# Designing a minibinder for a fungal ABM domain

The target is an ABM domain-containing protein from Sordariomycetes, possibly one domain of a longer chain.

Target sequence: MASETPALSVHVKITVDPTKTDDFLKALRPTYEHVIAEPKNTFFELYRGTTPGVFVIVENWNADSDYMFNVQIKKDYYRPYHAALKDMLLKPVEHEIYSRMPGNEWTSVKQDS

Starting binder, 79 residues: SDFRRKFLEDAVKKMVEILKSGNFTDEDRFNMWYFLQQYEGSDEVDEAFKEAIKEDPEAKEALADFLEKNSDFFLDLLE

The site spans a helical stretch of the target from Ser65 to Asp87, a loop from Leu89 to Val93, and a strand from Glu94 to Ile97. The binder meets it mainly with helix 2.

Every structure and binding effect described here is computed, not measured. Each mutant is made from the incumbent, the best design so far, and compared with it. Mutated residues belong to the binder, and their contact partners to the target.

## Arg4→Gln/Glu27→Trp/Gln37→Glu

Arg4, in helix 1, grazes target Lys86. In helix 2, Glu27 rests on Glu96 and Ile97, hydrogen-bonding to the latter's backbone, and Gln37 hydrogen-bonds to His82. Do these mutations weaken predicted binding?

Prediction: Yes, they weaken it. The mutant has no reliable pose, so contacts cannot identify the cause.

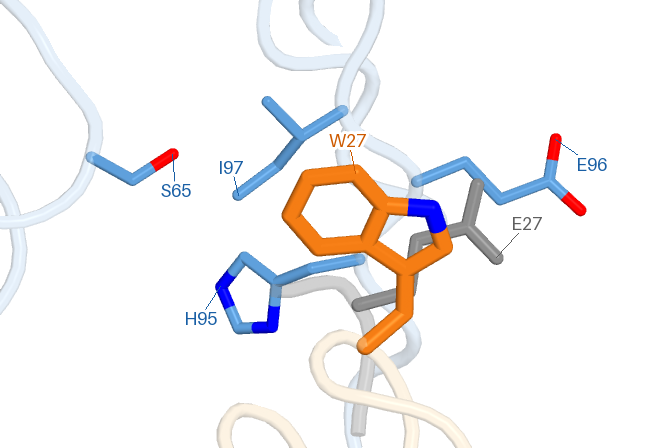
Glu27→Trp near target Glu96 and Ile97, with the old side chain gray, the new one orange and target residues blue. Each close-up shows one of several predicted models, with close polar atoms joined by dashes; only those that persist from model to model count as bonds in the text.

## Asn31→His/Glu40→Leu/Asn70→Asp

Asn31, in helix 2, hydrogen-bonds to both backbone and side chain of target His95. Loop residue Glu40 brushes Lys86, and Asn70, in helix 4, brushes Phe69 and Lys74. Where does this mutant land relative to the incumbent?

Prediction: Below it. His31 keeps only the backbone bond of the pair, Leu40 makes no steady contact, and Asp70 gains a salt bridge to Lys74. Losing the second His95 bond may outweigh that gain.

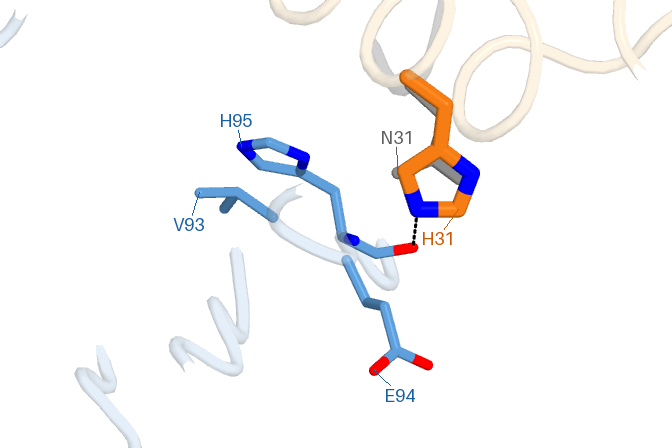
Asn31→His beside target Val93, Glu94 and His95.

## Glu27→Gln/Asn31→Thr/Asn70→Gln

Glu27 and Asn31 hold the target strand, while binder Asn70 is peripheral. With these three differences, would predicted binding stay the same?

Prediction: No, it would fall sharply, and no dependable pose emerges. The shorter threonine may be unable to reproduce Asn31's bonds, though the mutations are not tested separately.

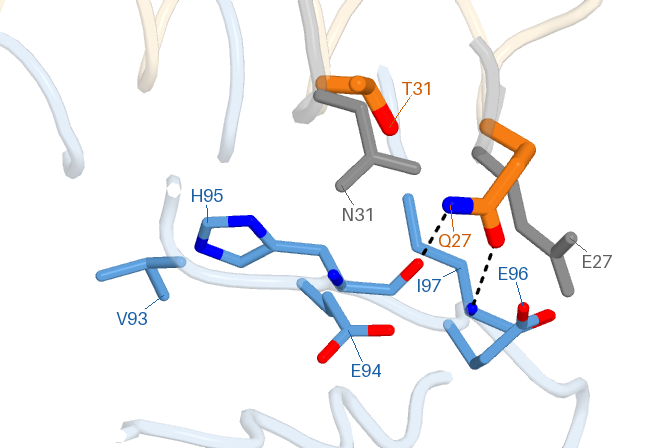
Glu27→Gln and Asn31→Thr along target residues Val93 to Ile97.

## Phe24→Tyr/Gln38→Val

Loop residue Phe24 has no steady partner. Gln38, in helix 2, lies against target Leu89 and Val93 and hydrogen-bonds to the Val93 backbone. Is this mutant a weaker predicted binder?

Prediction: Stronger, in fact, and it becomes the incumbent. Tyr24 still has no steady partner, while Val38 nestles against His82, Leu85 and Lys86. Binder Arg4 gains a bond to the Lys86 backbone and a salt bridge to Asp87, and binder Tyr34 replaces Gln37 in bonding to His82. A compact nonpolar side chain at 38 plausibly lets the helices seat better.

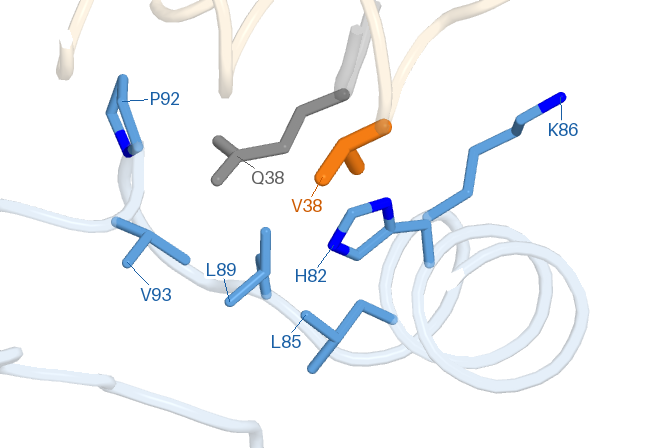
Gln38→Val among target His82, Leu85, Lys86 and Val93.

## Arg29→Lys/Val38→Tyr/Asn70→Phe

Arg29, in helix 2, leans on target Phe69, Val38 sits against His82, Leu85 and Lys86, and Asn70 skims Lys74. How does this mutant compare?

Prediction: It falls below the incumbent. Lys29 and Phe70 make similar contacts to before. Tyr38 reaches Leu89 and Val93 but leaves Lys86, and binder Arg4 loses its salt bridge, suggesting that the ring is too bulky here.

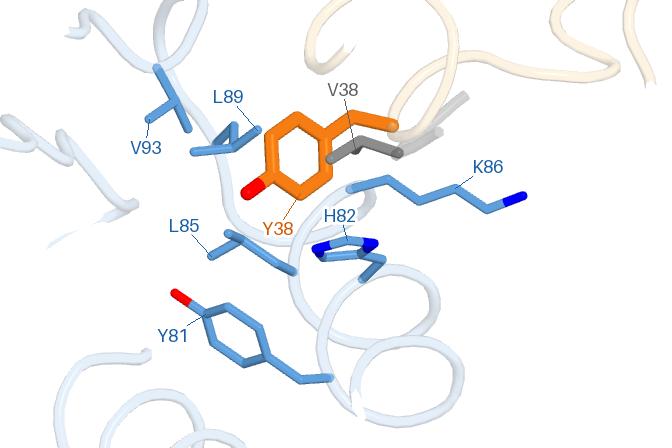
Val38→Tyr near target His82, Leu85, Leu89 and Val93.

## Glu27→Ser/Phe35→Leu

Glu27 lies on target Glu96 and Ile97, and Phe35, in helix 2, on Pro92. If only these changed, would predicted binding hold steady?

Prediction: Yes, roughly, and the incumbent stays. Ser27 retains the Ile97 backbone bond, while Leu35 loses steady contact. New contacts, including a salt bridge from binder Arg29 to target Asp66, may compensate.

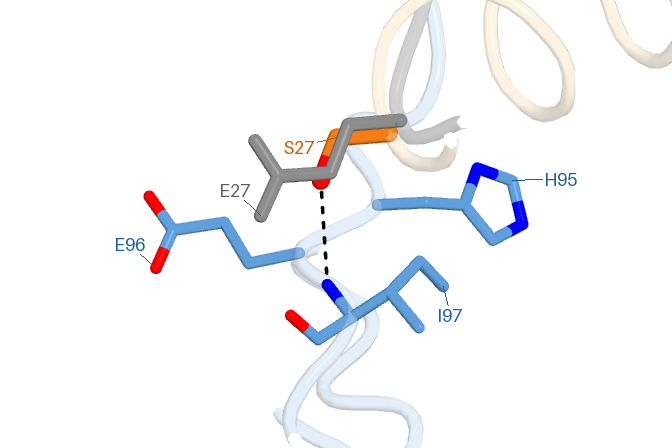
Glu27→Ser beside target His95, Glu96 and Ile97.

## Glu27→Tyr/Phe30→Trp/Val38→Gln

Glu27 meets the target strand, Phe30 in helix 2 lies among Phe69, Ile73, His95 and Ile97, and Val38 contacts Leu85 and its neighbors. Does predicted binding weaken?

Prediction: Yes, greatly, leaving no trustworthy pose. Two larger side chains may crowd the strand, and the earlier valine substitution is also undone.

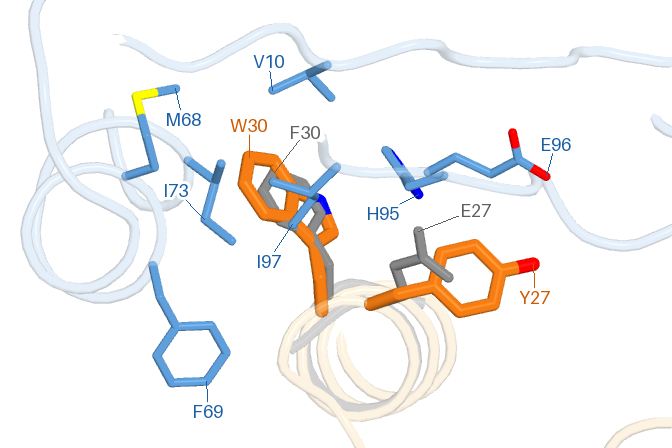
Phe30→Trp and Glu27→Tyr near target Phe69, Ile73, His95 and Ile97.

## Arg4→Lys/Glu40→Gln

Arg4 bonds to the target's Lys86 backbone and pairs with Asp87. Glu40 forms a salt bridge with Arg79, and its backbone bonds to Lys86. Where does this mutant stand?

Prediction: On par, so the incumbent remains. Lys4 preserves both interactions, and Gln40 keeps only the backbone bond. The Arg79 salt bridge appears dispensable.

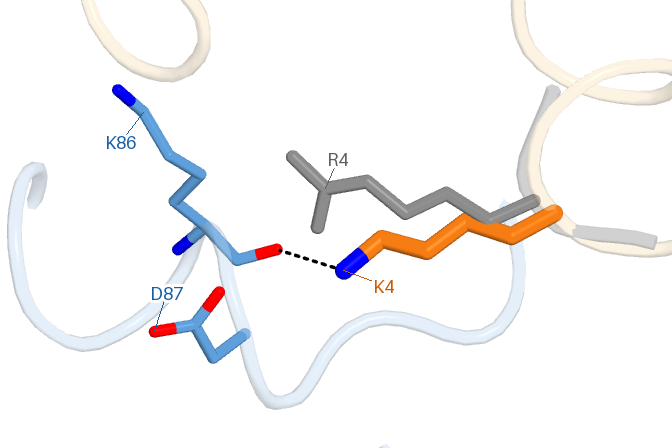
Arg4→Lys beside target Lys86 and Asp87.

## Arg29→Asn/Trp33→Gln/Tyr39→Gln

Along helix 2, Arg29 touches target Phe69, Trp33 covers Ile73 and Lys74, and Tyr39 rests on Lys86. Would these replacements leave predicted binding unchanged?

Prediction: Yes, about unchanged, and they are not kept. Asn29 and Gln33 both contact Phe69, while Gln39 only grazes Lys86 and Leu89. Neither aromatic ring seems essential.

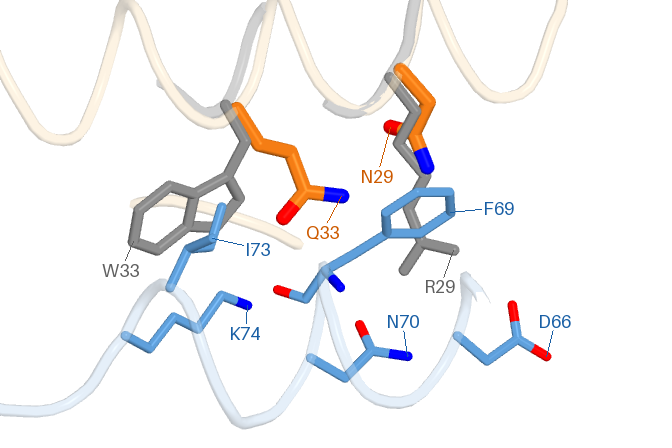
Trp33→Gln and Arg29→Asn near target Phe69, Ile73 and Lys74.

## Glu27→Lys/Phe30→Met/Tyr34→Thr

Glu27 lies against target Glu96, and Phe30 between Phe69 and the strand. Tyr34, in helix 2, hydrogen-bonds to His82 and touches Leu85, Val93 and His95. Is predicted binding weaker?

Prediction: No, stronger, making this the new incumbent. Lys27 forms a salt bridge with Glu96, replacing a like-charge pairing. Met30 retains Phe69, His95 and Ile97, and Thr34 retains Val93 and His95. Complementary charge and slimmer side chains could both contribute.

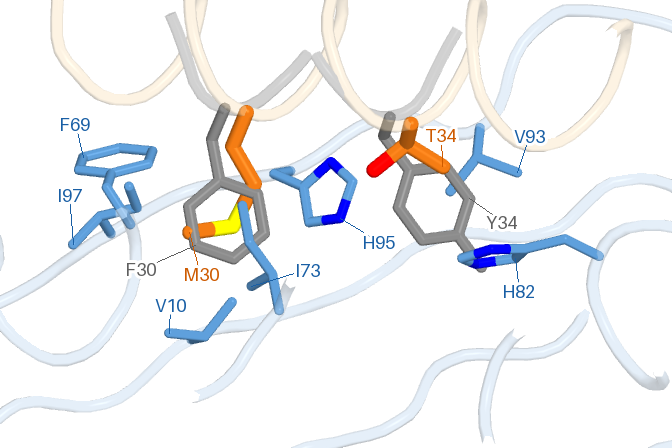
Phe30→Met and Tyr34→Thr facing target Phe69, Val93, His95 and Ile97.

## Phe7→Leu/Gln37→Phe/Phe73→Val

Phe7, in helix 1, covers target Leu90, Lys91 and Pro92. Gln37 lies on His82, and loop residue Phe73 brushes Arg79. Where does this mutant fall?

Prediction: Level with the incumbent, which stays. Leu7 gives up Leu90, Phe37 adds Ile73, and Val73 remains marginal. The packing gains and losses may cancel.

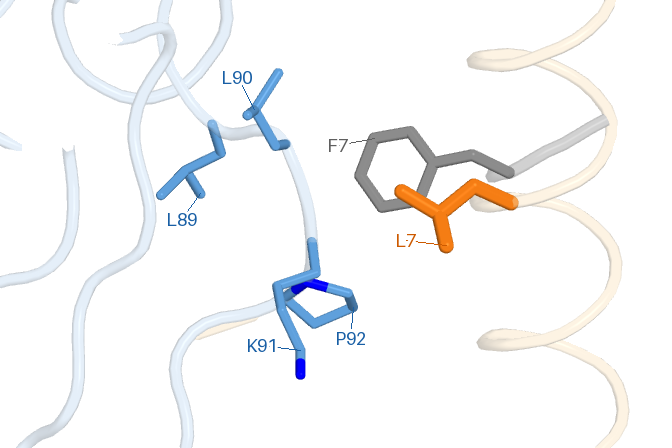
Phe7→Leu against target residues Leu89 to Pro92.

## Phe7→Asp/Asp26→Phe/Gly41→Ile

Phe7 covers the target loop. Asp26, in helix 2, hydrogen-bonds to Ser65 and touches Phe69, while loop residue Gly41 skims Lys86. Would predicted binding be the same after these swaps?

Prediction: No, it would drop steeply. Phe26 spreads over Ser65, Met68, Phe69 and Ile97 without the hydrogen bond, and Ile41's backbone bonds to Lys86. Asp7 merely grazes Leu90, and binder Arg4 loses Asp87. Since leucine appears tolerated at 7, lost nonpolar cover is a likely contributor.

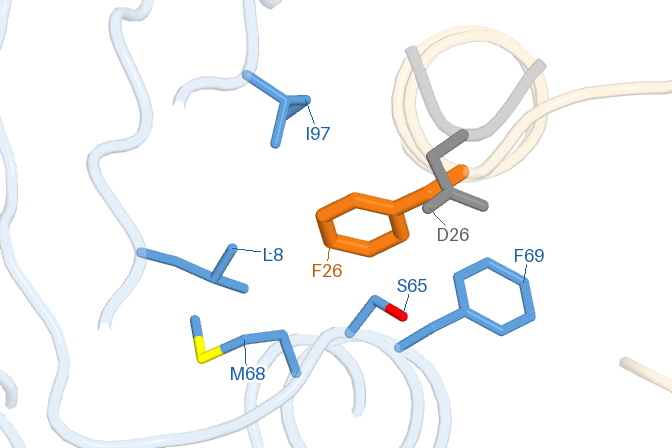
Asp26→Phe near target Ser65, Met68, Phe69 and Ile97.

## Arg4→Lys/Val38→Glu

Arg4 engages target Lys86 and Asp87, and Val38 rests on His82, Leu85 and Lys86. Does this pair make a weaker predicted binder?

Prediction: Yes, a weaker one. Lys4 keeps only its salt bridge, while Glu38 hydrogen-bonds to His82 but leaves Lys86. Lysine at 4 appears tolerated in an earlier mutant, so suspicion falls on placing a charge against Leu85.

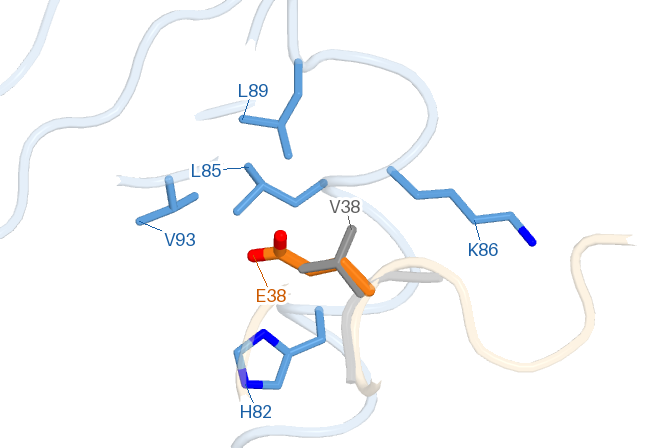
Val38→Glu among target His82, Leu85 and Lys86.

## Arg29→Phe/Phe35→Arg/Tyr39→Arg

Arg29 contacts target Phe69, Phe35 contacts Pro92, and Tyr39 contacts Lys86. Where does this mutant rank?

Prediction: Far below the incumbent, with no credible pose. The new arginines might be repelled by target Lys86 and Lys91, but no contacts confirm this.

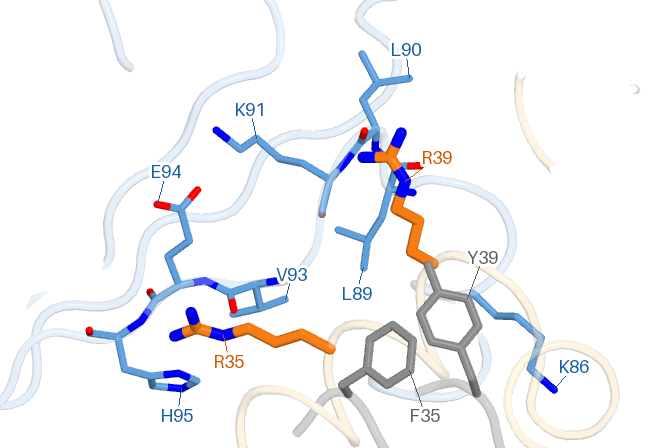
Phe35→Arg and Tyr39→Arg, laid onto the earlier design's pose, near target Lys86, Leu89 and Lys91.

## Arg29→Gly/Trp33→Tyr/Tyr39→Phe

Arg29 leans on target Phe69, Trp33 on Ile73 and Lys74, and Tyr39 on Lys86. With only these changed, would predicted binding stay put?

Prediction: No, it would rise, and this mutant becomes the incumbent. Gly29 scarcely meets Phe69, Tyr33 keeps both partners, and Phe39 adds Leu89. Binder Asp26 gains a bond to the target's Asp66 backbone, and Lys27 reaches Ile97. Less bulk may let helix 2 settle closer, though no single mutation can be credited.

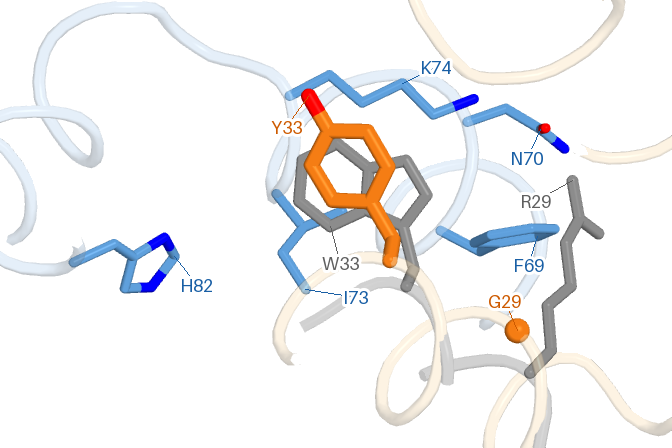
Trp33→Tyr and Arg29→Gly beside target Phe69, Ile73 and Lys74.

## Phe3→Leu/Phe66→Pro

Phe3, in helix 1, rests on target Leu90, and Phe66, in helix 4, on Phe69. Do these mutations lower predicted affinity?

Prediction: Yes, they lower it. Neither replacement holds a steady contact, and binder Asn70 loses Phe69 and Lys74. Proline lacks a backbone amide hydrogen and may distort helix 4, adding to the lost packing.

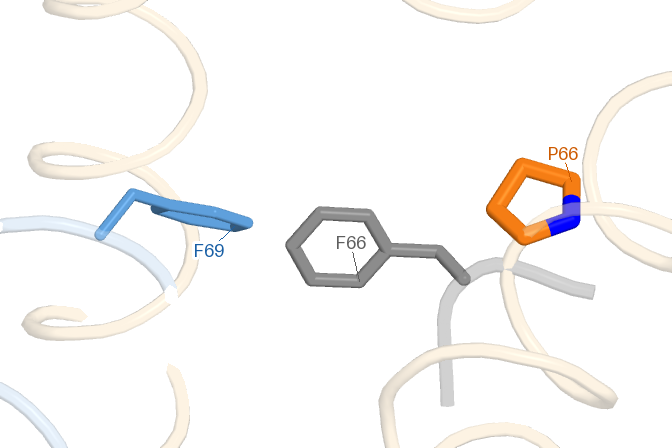
Phe66→Pro opposite target Phe69.

## The resulting design

The best design is the fifteenth mutant, carrying Phe24→Tyr/Glu27→Lys/Arg29→Gly/Phe30→Met/Trp33→Tyr/Tyr34→Thr/Gln38→Val/Tyr39→Phe. It is predicted to bind far better than the start, with a confidently modelled interface.

Final sequence: SDFRRKFLEDAVKKMVEILKSGNYTDKDGMNMYTFLQVFEGSDEVDEAFKEAIKEDPEAKEALADFLEKNSDFFLDLLE

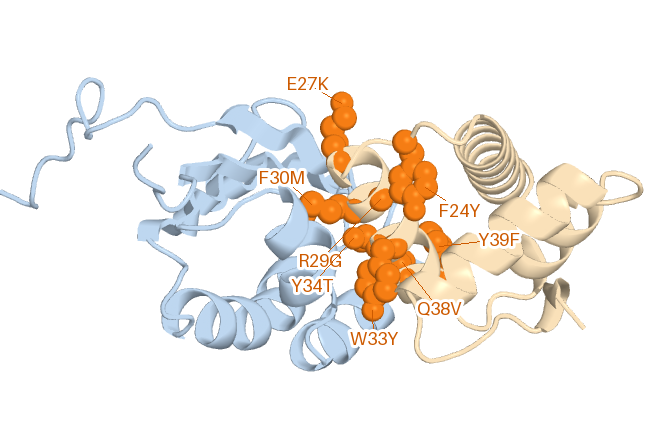
The final complex, with the target pale blue, the binder pale orange and side chains that differ from the start as orange spheres.

## What this target wants

Because mutations come in groups, each positional preference is an inference. Along binder helix 2, the predictions favor Asp26 bonding to target Ser65, Lys27 pairing with Glu96, and Asn31 bonding twice to His95. They favor modest side chains in the middle: methionine at 30 against target Phe69 and Ile73, threonine at 34 against Val93 and His95, and valine at 38 against Leu85. Gly29, Tyr33 and Phe39 work well together, although those positions also accept polar residues.

On the flanks, the predictions favor a positive charge at binder position 4 for target Asp87, nonpolar side chains at 3 and 7 for the Leu89 to Pro92 loop, and an intact helix 4 presenting Phe66 to target Phe69.

The predictions disfavor mutants that replace Asn31, put large rings at 26 or 27, place tryptophan at 30, or put anything tried but valine at 38. The same goes for aspartate at 7, paired arginines at 35 and 39, and proline at 66.